Mutating a minibinder against a tail fiber assembly protein

The target is a tail fiber assembly protein: MATKAINKNGIITVHNGVPKTLYSSSGTYLNAQAMSEASLREAGLYDVVLPEDYNVAIHDLSEIFWDSANAVFTYTKSDKTWSQSLADMKTAKIANLKANANSKLAETDWYIIRKNDDGTAVPSDITTARAAIRTAVGTKETEINALTEKSAVVLYDINLD

The starting binder is: DDRLDFYRAIIKAILRFLAKLFQQLFFAINNGSNVSRQQAIEILNFIISQLKELKRKAEEMDDDDDEDDEEIIQMLLDDAEELLEEVEAQQ

The predicted pose of the binder on its target:
């Protein structure tokens, strides 16, 4: 389950856990999944560790490299850049927020249709829930517009559940 | 001879490229990046096809000094075929 890697002859290979056959500079291990952690490290198989506070939405990673100080394979992270303007990113995020709200409101739109069709009142808990969605959208739109960094816009949570 | 050394260097360069491509795809799949199931299948089939051709070429050389490359090729093939099976099992 944990990502592991080994450097063999200058090529780093990355694995989803321990490979069944481990081809190491020290030998070939046909039942590597039965090996202890200590034996795997002696054979050159180590964990892959992401840099601290890595977030795929806002960071890029370097090529994988060996970190001898920590005895792991890892990456250097750097900040992403976006060509889209901050204002355009906000507009797109708000559009997605409103699409999310429309999806949630659609779940109860039939109550509104029924009232218009035969006069049956909308239950008060439905009216209250719909108003809460609209209020949340307004609050979130104001918060999005107040953001000053592109990365903050990318990370802003528009989930209405 | 010099032609064999050049050919070995080309095989090694292709292997480095395929290892990096697999690493990038593996990372994208496991970290929720925007890689569709069909894109992943296409890239994995490309990687597997290229690794099989590279293995055939390395075996034709039948050179003890390049056994490490054949082992790396096989390790990547095992991983790529396993990941392809996992991706294809997703509906």
């Amino acid at each position: 389950m944990a990502t592991k890697a080994i450097n063999k002859n200058g090529i780093i290979t990355v694995h989803n856990g321990v490979p069944k056959t481990l081809y190491s500079s020290s030998g070939t291990y046909l039942n590597a999944q039965a090996m202890s952690e200590a034996s795997l490290r002696e054979a050159g198989l180590y964990d892959v560790v992401l840099p601290e506070d890595y977030n795929v939405a806002i960071h890029d990673l370097s090529e994988i490299f060996w970190d001898s100080a920590n005895a792991v394979f890892t990456y250097t992270k750097s900040d992403k850049t976006w060509s889209q303007s901050l204002a355009d990113m906000k507009t797109a995020k708000i559009a997605n927020l409103k699409a999310n709200a429309n999806s949630k409101l659609a779940e109860t739109d039939w109550y509104i249709i029924r009232k218009n069709d035969d006069g049956t009142a909308v239950p008060s808990d439905i009216t209250t829930a719909r108003a809460a969605i609209r209020t949340a959208v307004g609050t979130k739109e104001t918060e999005i517009n107040a953001l000053t960094e592109k990365s903050a816009v990318v990370l802003y949570d528009i989930n209405l559940d | 001879d010099d032609r064999l050394d050049f050919y070995r260097a080309i095989i090694k360069a292709i292997l480095r490229f395929l290892a990096k491509l697999f690493q990038q795809l593996f990372f994208a799949i496991n970290n929720g990046s925007n890689v569709s199931r069909q894109q992943a299948i296409e890239i994995l089939n490309f990687i597997i096809s290229q690794l099989k051709e590279l293995k055939r070429k390395a075996e034709e050389m039948d050179d003890d000094d390049d056994e490490d490359d054949e082992e790396i090729i096989q390790m990547l093939l095992d991983d790529a075929e396993e990941l392809l099976e996992e991706v294809e099992a997703q509906q």

All structures and binding outcomes here are computational predictions, and none has been measured.

Candidate 1. With D68K+D78P, engagement with the target likely fades sharply compared with the starting design, our first reference. Binder D68, in helix 3, forms a salt bridge with target K8, while binder D78 only grazes target Y23. The variant cannot be placed reliably on the target. Lysine would put like charges together and proline tends to break helices, so either mutation could be responsible.

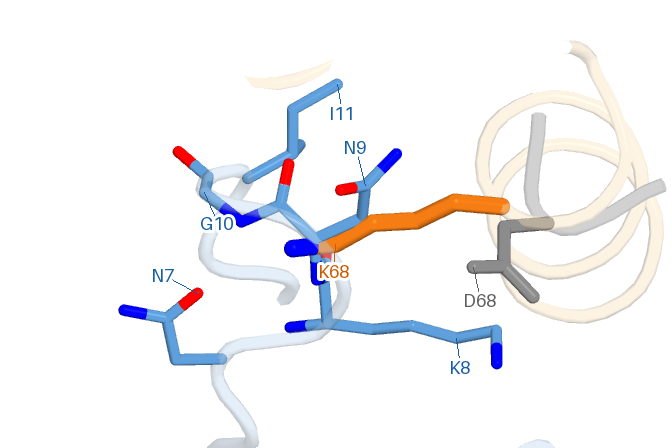
D68K overlaid on the reference pose near target K8 and N9, with the old side chain gray, the new one orange and target residues blue. Each close-up shows one of several predicted models, with close polar atoms joined by dashes; the text counts only contacts that most of the models share.

Candidate 2. R16Q+K20N+Q23F seems to hurt predicted binding badly. In the reference's helix 1, R16 and Q23 hydrogen-bond to the target backbone at G10 and I12, respectively, and binder K20 pairs with target E63. No dependable complex emerges for the variant. Phenylalanine cannot keep the hydrogen bond and asparagine cannot keep the salt bridge, but the three mutations' costs cannot be separated.

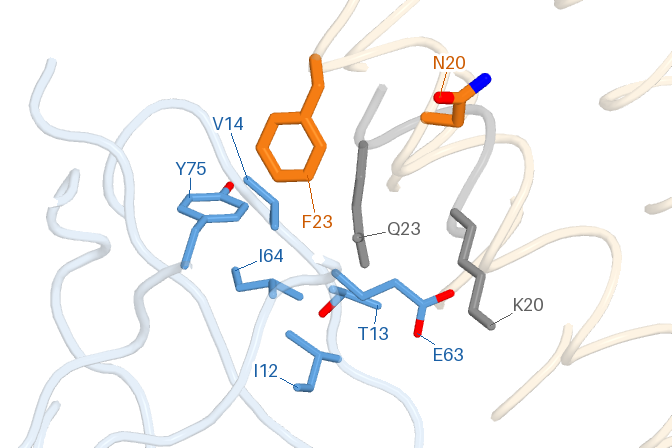
Q23F and K20N overlaid on the reference pose, near target I12, V14 and E63.

Candidate 3. If I had to sum up the prediction for Q23T+E71Y, it'd be much worse. Binder E71 normally lies against target Y23 and forms a second salt bridge to target K8. The variant's placement is uncertain, so I can only infer that tyrosine sacrifices a useful charge, or that threonine is too short to reach the partners of binder Q23.

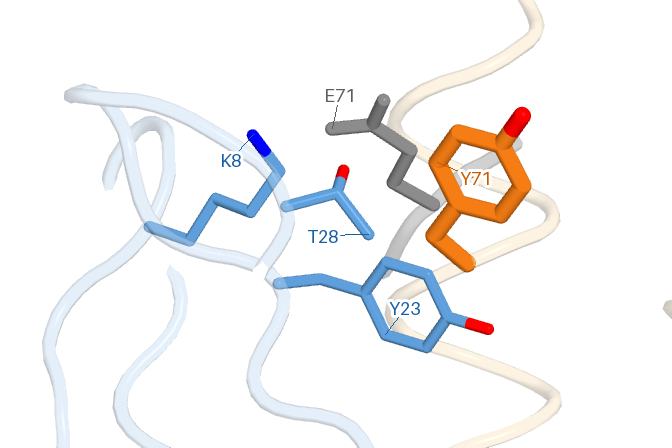
E71Y with target K8, Y23 and T28.

Candidate 4. Carrying K12L+Q23E+Q74E, the binder is predicted to bind about as well as the reference, which stays in place. Binder L12 loses lysine's hydrogen bond to the target N9 backbone, while binder E74 still rests on target Y23. Binder E23 trades the backbone bond at target I12 for one to target Y75, suggesting that a long polar side chain can find more than one partner here.

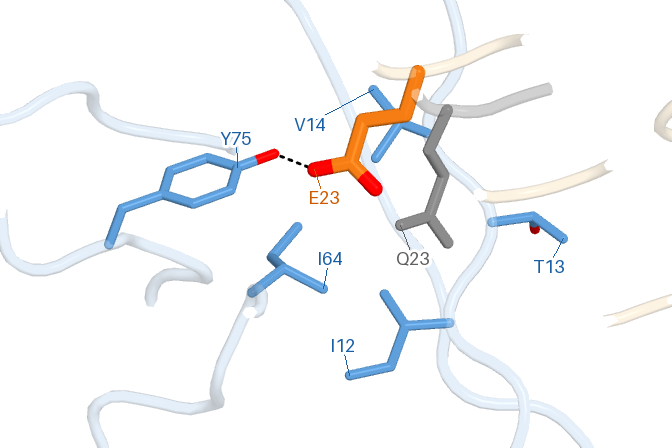
Q23E with target I12, V14 and Y75.

Candidate 5. The F26Y+I72K+D79E variant's engagement with the target likely drops steeply. In the reference, binder F26 covers target T3, V14 and N16, binder I72 sits against target K8 and I11, and binder D79 hydrogen-bonds to target H15. There is no trustworthy new pose. A charge beside the greasy target I11 is one plausible problem, though the other two mutations also add bulk.

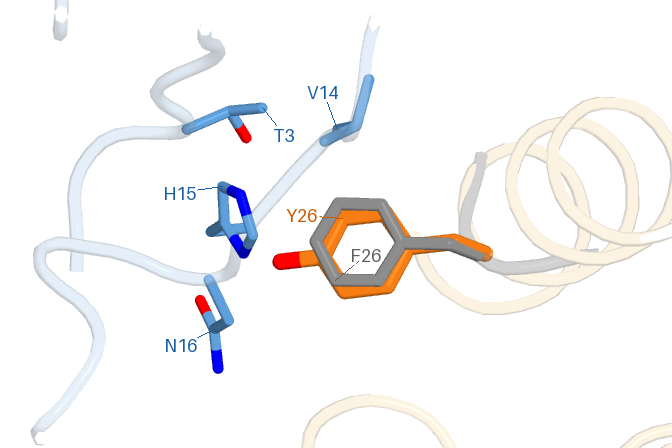
F26Y overlaid on the reference pose, near target T3, V14 and N16.

Candidate 6. E71D+M75L seems to do heavy damage to modelled binding. Binder D71 keeps the salt bridge to target K8. Binder L75 still touches target H15 and Y23, but swaps methionine's contact with target I6 for one with target P19. A branched side chain may fit this spot less well than a flexible, unbranched one, although the shortened acid could contribute too.

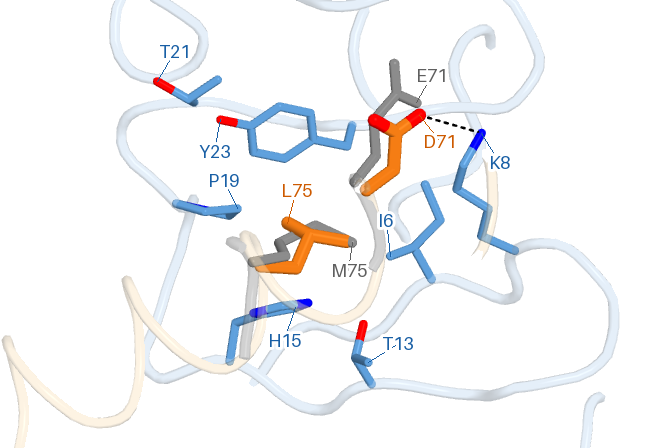
M75L and E71D with target I6, K8, H15, P19 and Y23.

Candidate 7. In a word, the prediction for F22Y+F27I+I72V is better. Binder I27 keeps target Y54 and L61 as neighbours and exchanges target L50 for Y75. Binder V72 preserves the contacts with target K8 and I11, binder Y22 remains marginal at target V14, and binder D69 gains a hydrogen bond to target N9. The smaller hydrophobes may let the helices settle more comfortably, but no single mutation can take the credit. All three carry forward in the new reference.

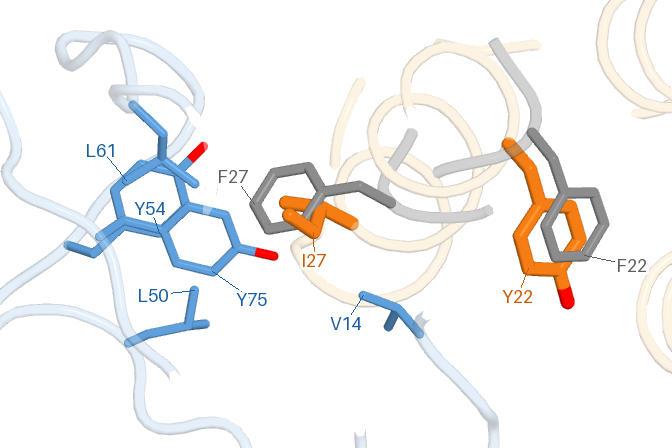
F27I and F22Y with target V14, L50, Y54, L61 and Y75.

Candidate 8. Carrying M75I+D79Q, the binder is predicted to be severely impaired relative to the reference. Binder M75 and D79 both meet target H15 from successive turns of helix 3, and the variant has no reliable docking arrangement. Beta-branched isoleucine may lack methionine's reach, while glutamine changes both the length and the charge of the histidine's hydrogen-bond partner.

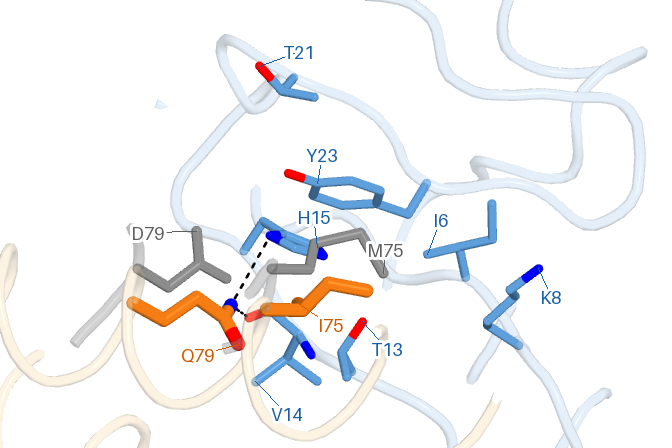
M75I and D79Q with target I6, H15 and Y23.

Candidate 9. With G32S+V72D+D79F, engagement likely weakens a great deal. Binder D72 gains a salt bridge to target K8 but puts a charge against target I11. Binder F79 spreads over target T13, H15, P19 and Y23 at the cost of the histidine hydrogen bond, and binder K12 loses hold of target N9 and I11. The binder's loop position 32 stays peripheral. The added contacts apparently cannot make up for the mismatched polarity.

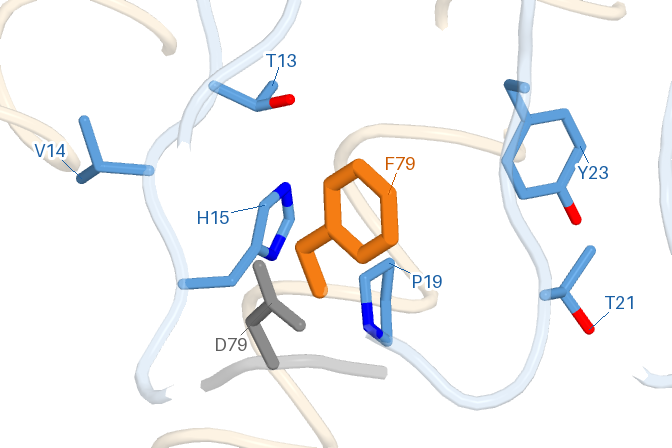
D79F with target T13, H15, P19 and Y23.

Candidate 10. E71M+L76N seems very harmful to predicted binding. Methionine cannot reproduce the salt bridge from binder E71 to target K8, and asparagine puts a polar amide where binder L76 leans on target T13. Either might loosen helix 3 from the target's strands, but the modelled complex is too uncertain to show how.

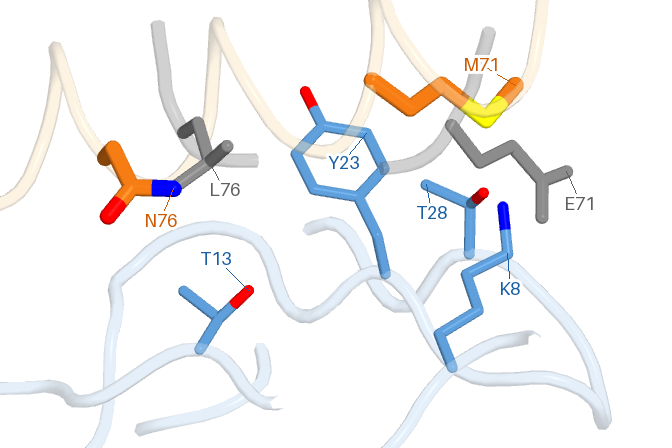
E71M and L76N with target K8, T13 and Y23.

Candidate 11. My one-word summary of the prediction for Y22F+D69S is neutral, so neither mutation is kept. Binder residue 22 only skims target V14, with or without its hydroxyl. Binder S69 gives up aspartate's hydrogen bond to target N9, which suggests that this bond, gained in candidate 7, is dispensable.

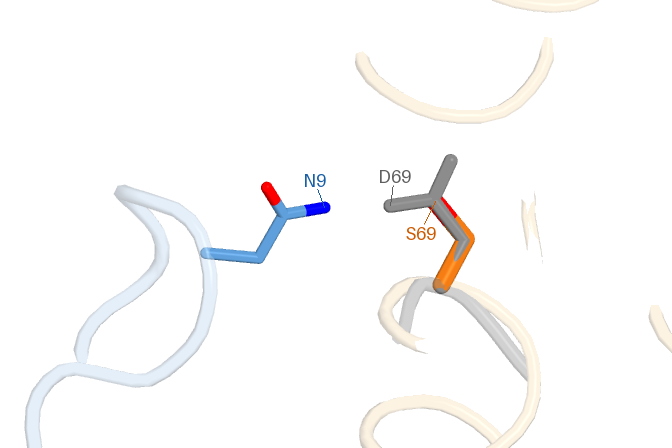
D69S with target N9.

Candidate 12. Carrying K20R+Q23M+E71R, the binder is expected to bind far less well than the reference. There, binder Q23 lies against target V14 and I64 and hydrogen-bonds to target Y75. The variant yields no credible pose. Methionine would forfeit that bond, and binder R71 would face the like-charged target K8, whereas binder R20 at least retains a charge suited to target E63.

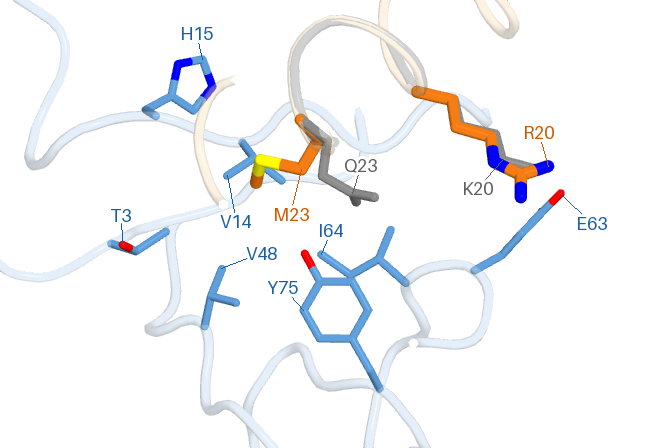
Q23M and K20R overlaid on the reference pose, near target V14, E63, I64 and Y75.

Candidate 13. The K20N+N31V variant's engagement likely remains steady, and the reference is retained. Binder N20 loses the salt bridge to target E63, while binder V31 touches target V56 as well as Y54. Binder I27 also slips off target L61. Either the salt bridge is worth little, or the new hydrophobic contact offsets the losses.

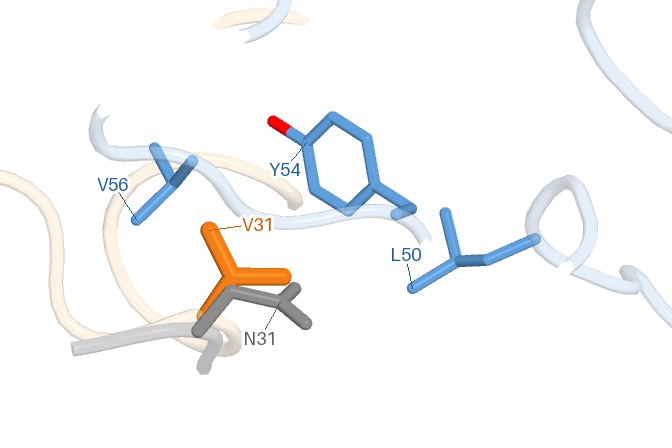
N31V with target L50, Y54 and V56.

Candidate 14. Q23L+E86Q seems to hurt computed binding greatly. Binder L23 keeps glutamine's neighbours, target V14, I64 and Y75, but cannot hydrogen-bond to the tyrosine. Binder residue 86 hardly reaches target N16 before or after. The missing hydrogen bond is therefore my main suspect, consistent with glutamate being tolerated at this position in candidate 4.

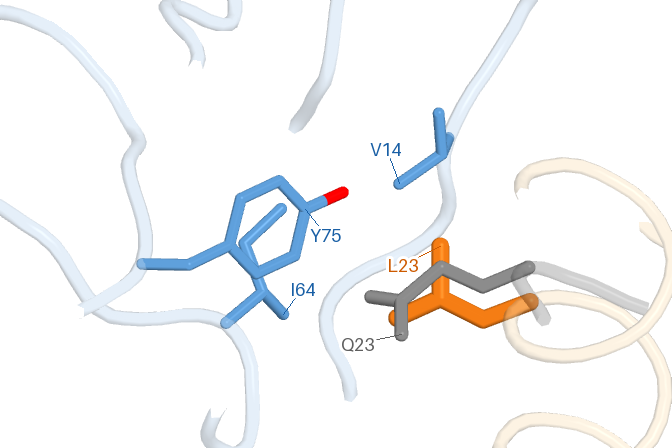
Q23L with target V14, I64 and Y75.

Candidate 15. Summed up in a word, F26M+N31F+D78N is predicted to be neutral, and it is not carried forward. Binder M26 keeps target V14 and N16 while trading target T3 for H15. Binder residue 31 shifts from target Y54 to L50, and binder N78 stays on the fringe. These look like exchanges of roughly equivalent contacts.

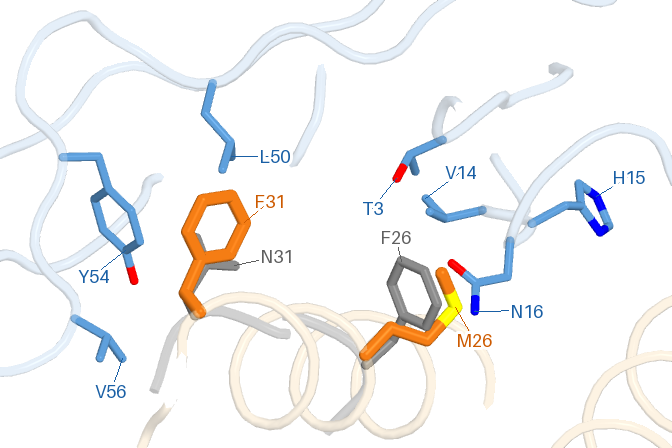
F26M and N31F with target T3, V14, H15, N16, L50 and Y54.

Candidate 16. Carrying F26L+N30Q, the binder improves in predicted binding and becomes the reference. Binder N30 has no stable partner, but the longer Q30 hydrogen-bonds to target T3 and N16. Binder L26 lies along target V14, H15 and N16, perhaps freeing room near target T3. Binder E86 also bonds to target N16, and binder D79 moves its hydrogen bond from target H15 to the N16 backbone. This polar network plausibly explains the gain, though neither mutation is tested alone.

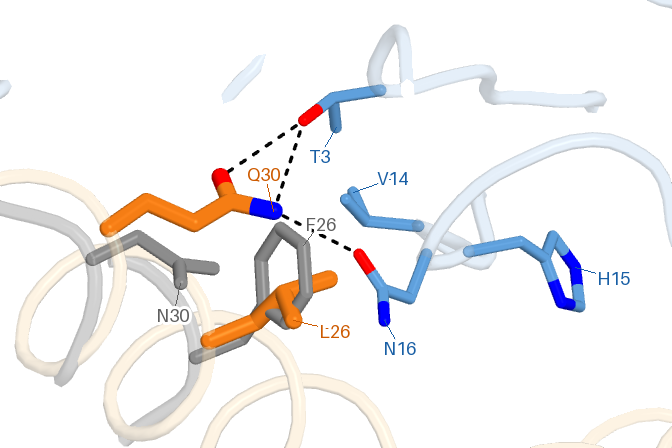
F26L and N30Q with target T3, V14, H15 and N16.

Candidate 17. With K20R+M75Q, engagement likely holds level, so the reference stands. Binder R20 maintains the salt bridge to target E63. Binder Q75 gives up contact with target I6 and L22 but hydrogen-bonds to the target backbone at T21 and Y23. Unbranched like methionine, glutamine may fit the same space and repay lost packing with polar bonds.

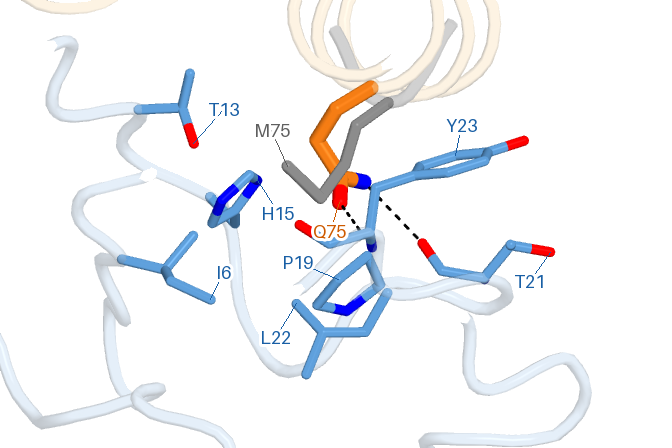
M75Q with target I6, H15, T21, L22 and Y23.

The best design overall is candidate 16, which carries F22Y+F26L+F27I+N30Q+I72V and is predicted to bind better than the start: DDRLDFYRAIIKAILRFLAKLYQQLLIAIQNGSNVSRQQAIEILNFIISQLKELKRKAEEMDDDDDEDDEEVIQMLLDDAEELLEEVEAQQ

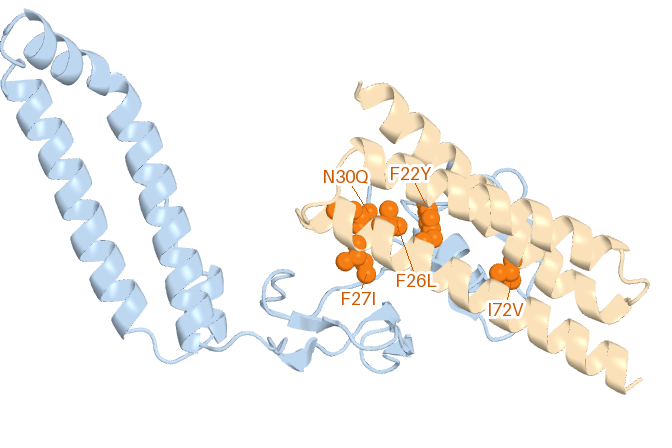
The final complex, with the target pale blue, the binder pale orange and side chains that differ from the start as orange spheres.

The predictions favor two binder helices that combine modest hydrophobes with well-placed polar groups. On helix 1, that means a long hydrogen-bonding residue at 23 for target Y75, aliphatic residues at 26 and 27 for target V14 and L61, and glutamine at 30 for target T3 and N16. On helix 3, they favor acids at 68 and 71 around target K8, a small hydrophobe at 72 against target I11, and a flexible, unbranched residue at 75 beside target H15 and Y23. Binder L76 and D79 are worth keeping for target T13 and H15, while binder positions 20, 22, 31 and 69 appear more forgiving.

The predictions argue against short or nonpolar side chains at binder position 23, positive charges facing target K8, either charge at binder position 72, branching at binder position 75, and proline within helix 3. Since every candidate combines mutations, each of these preferences remains an inference.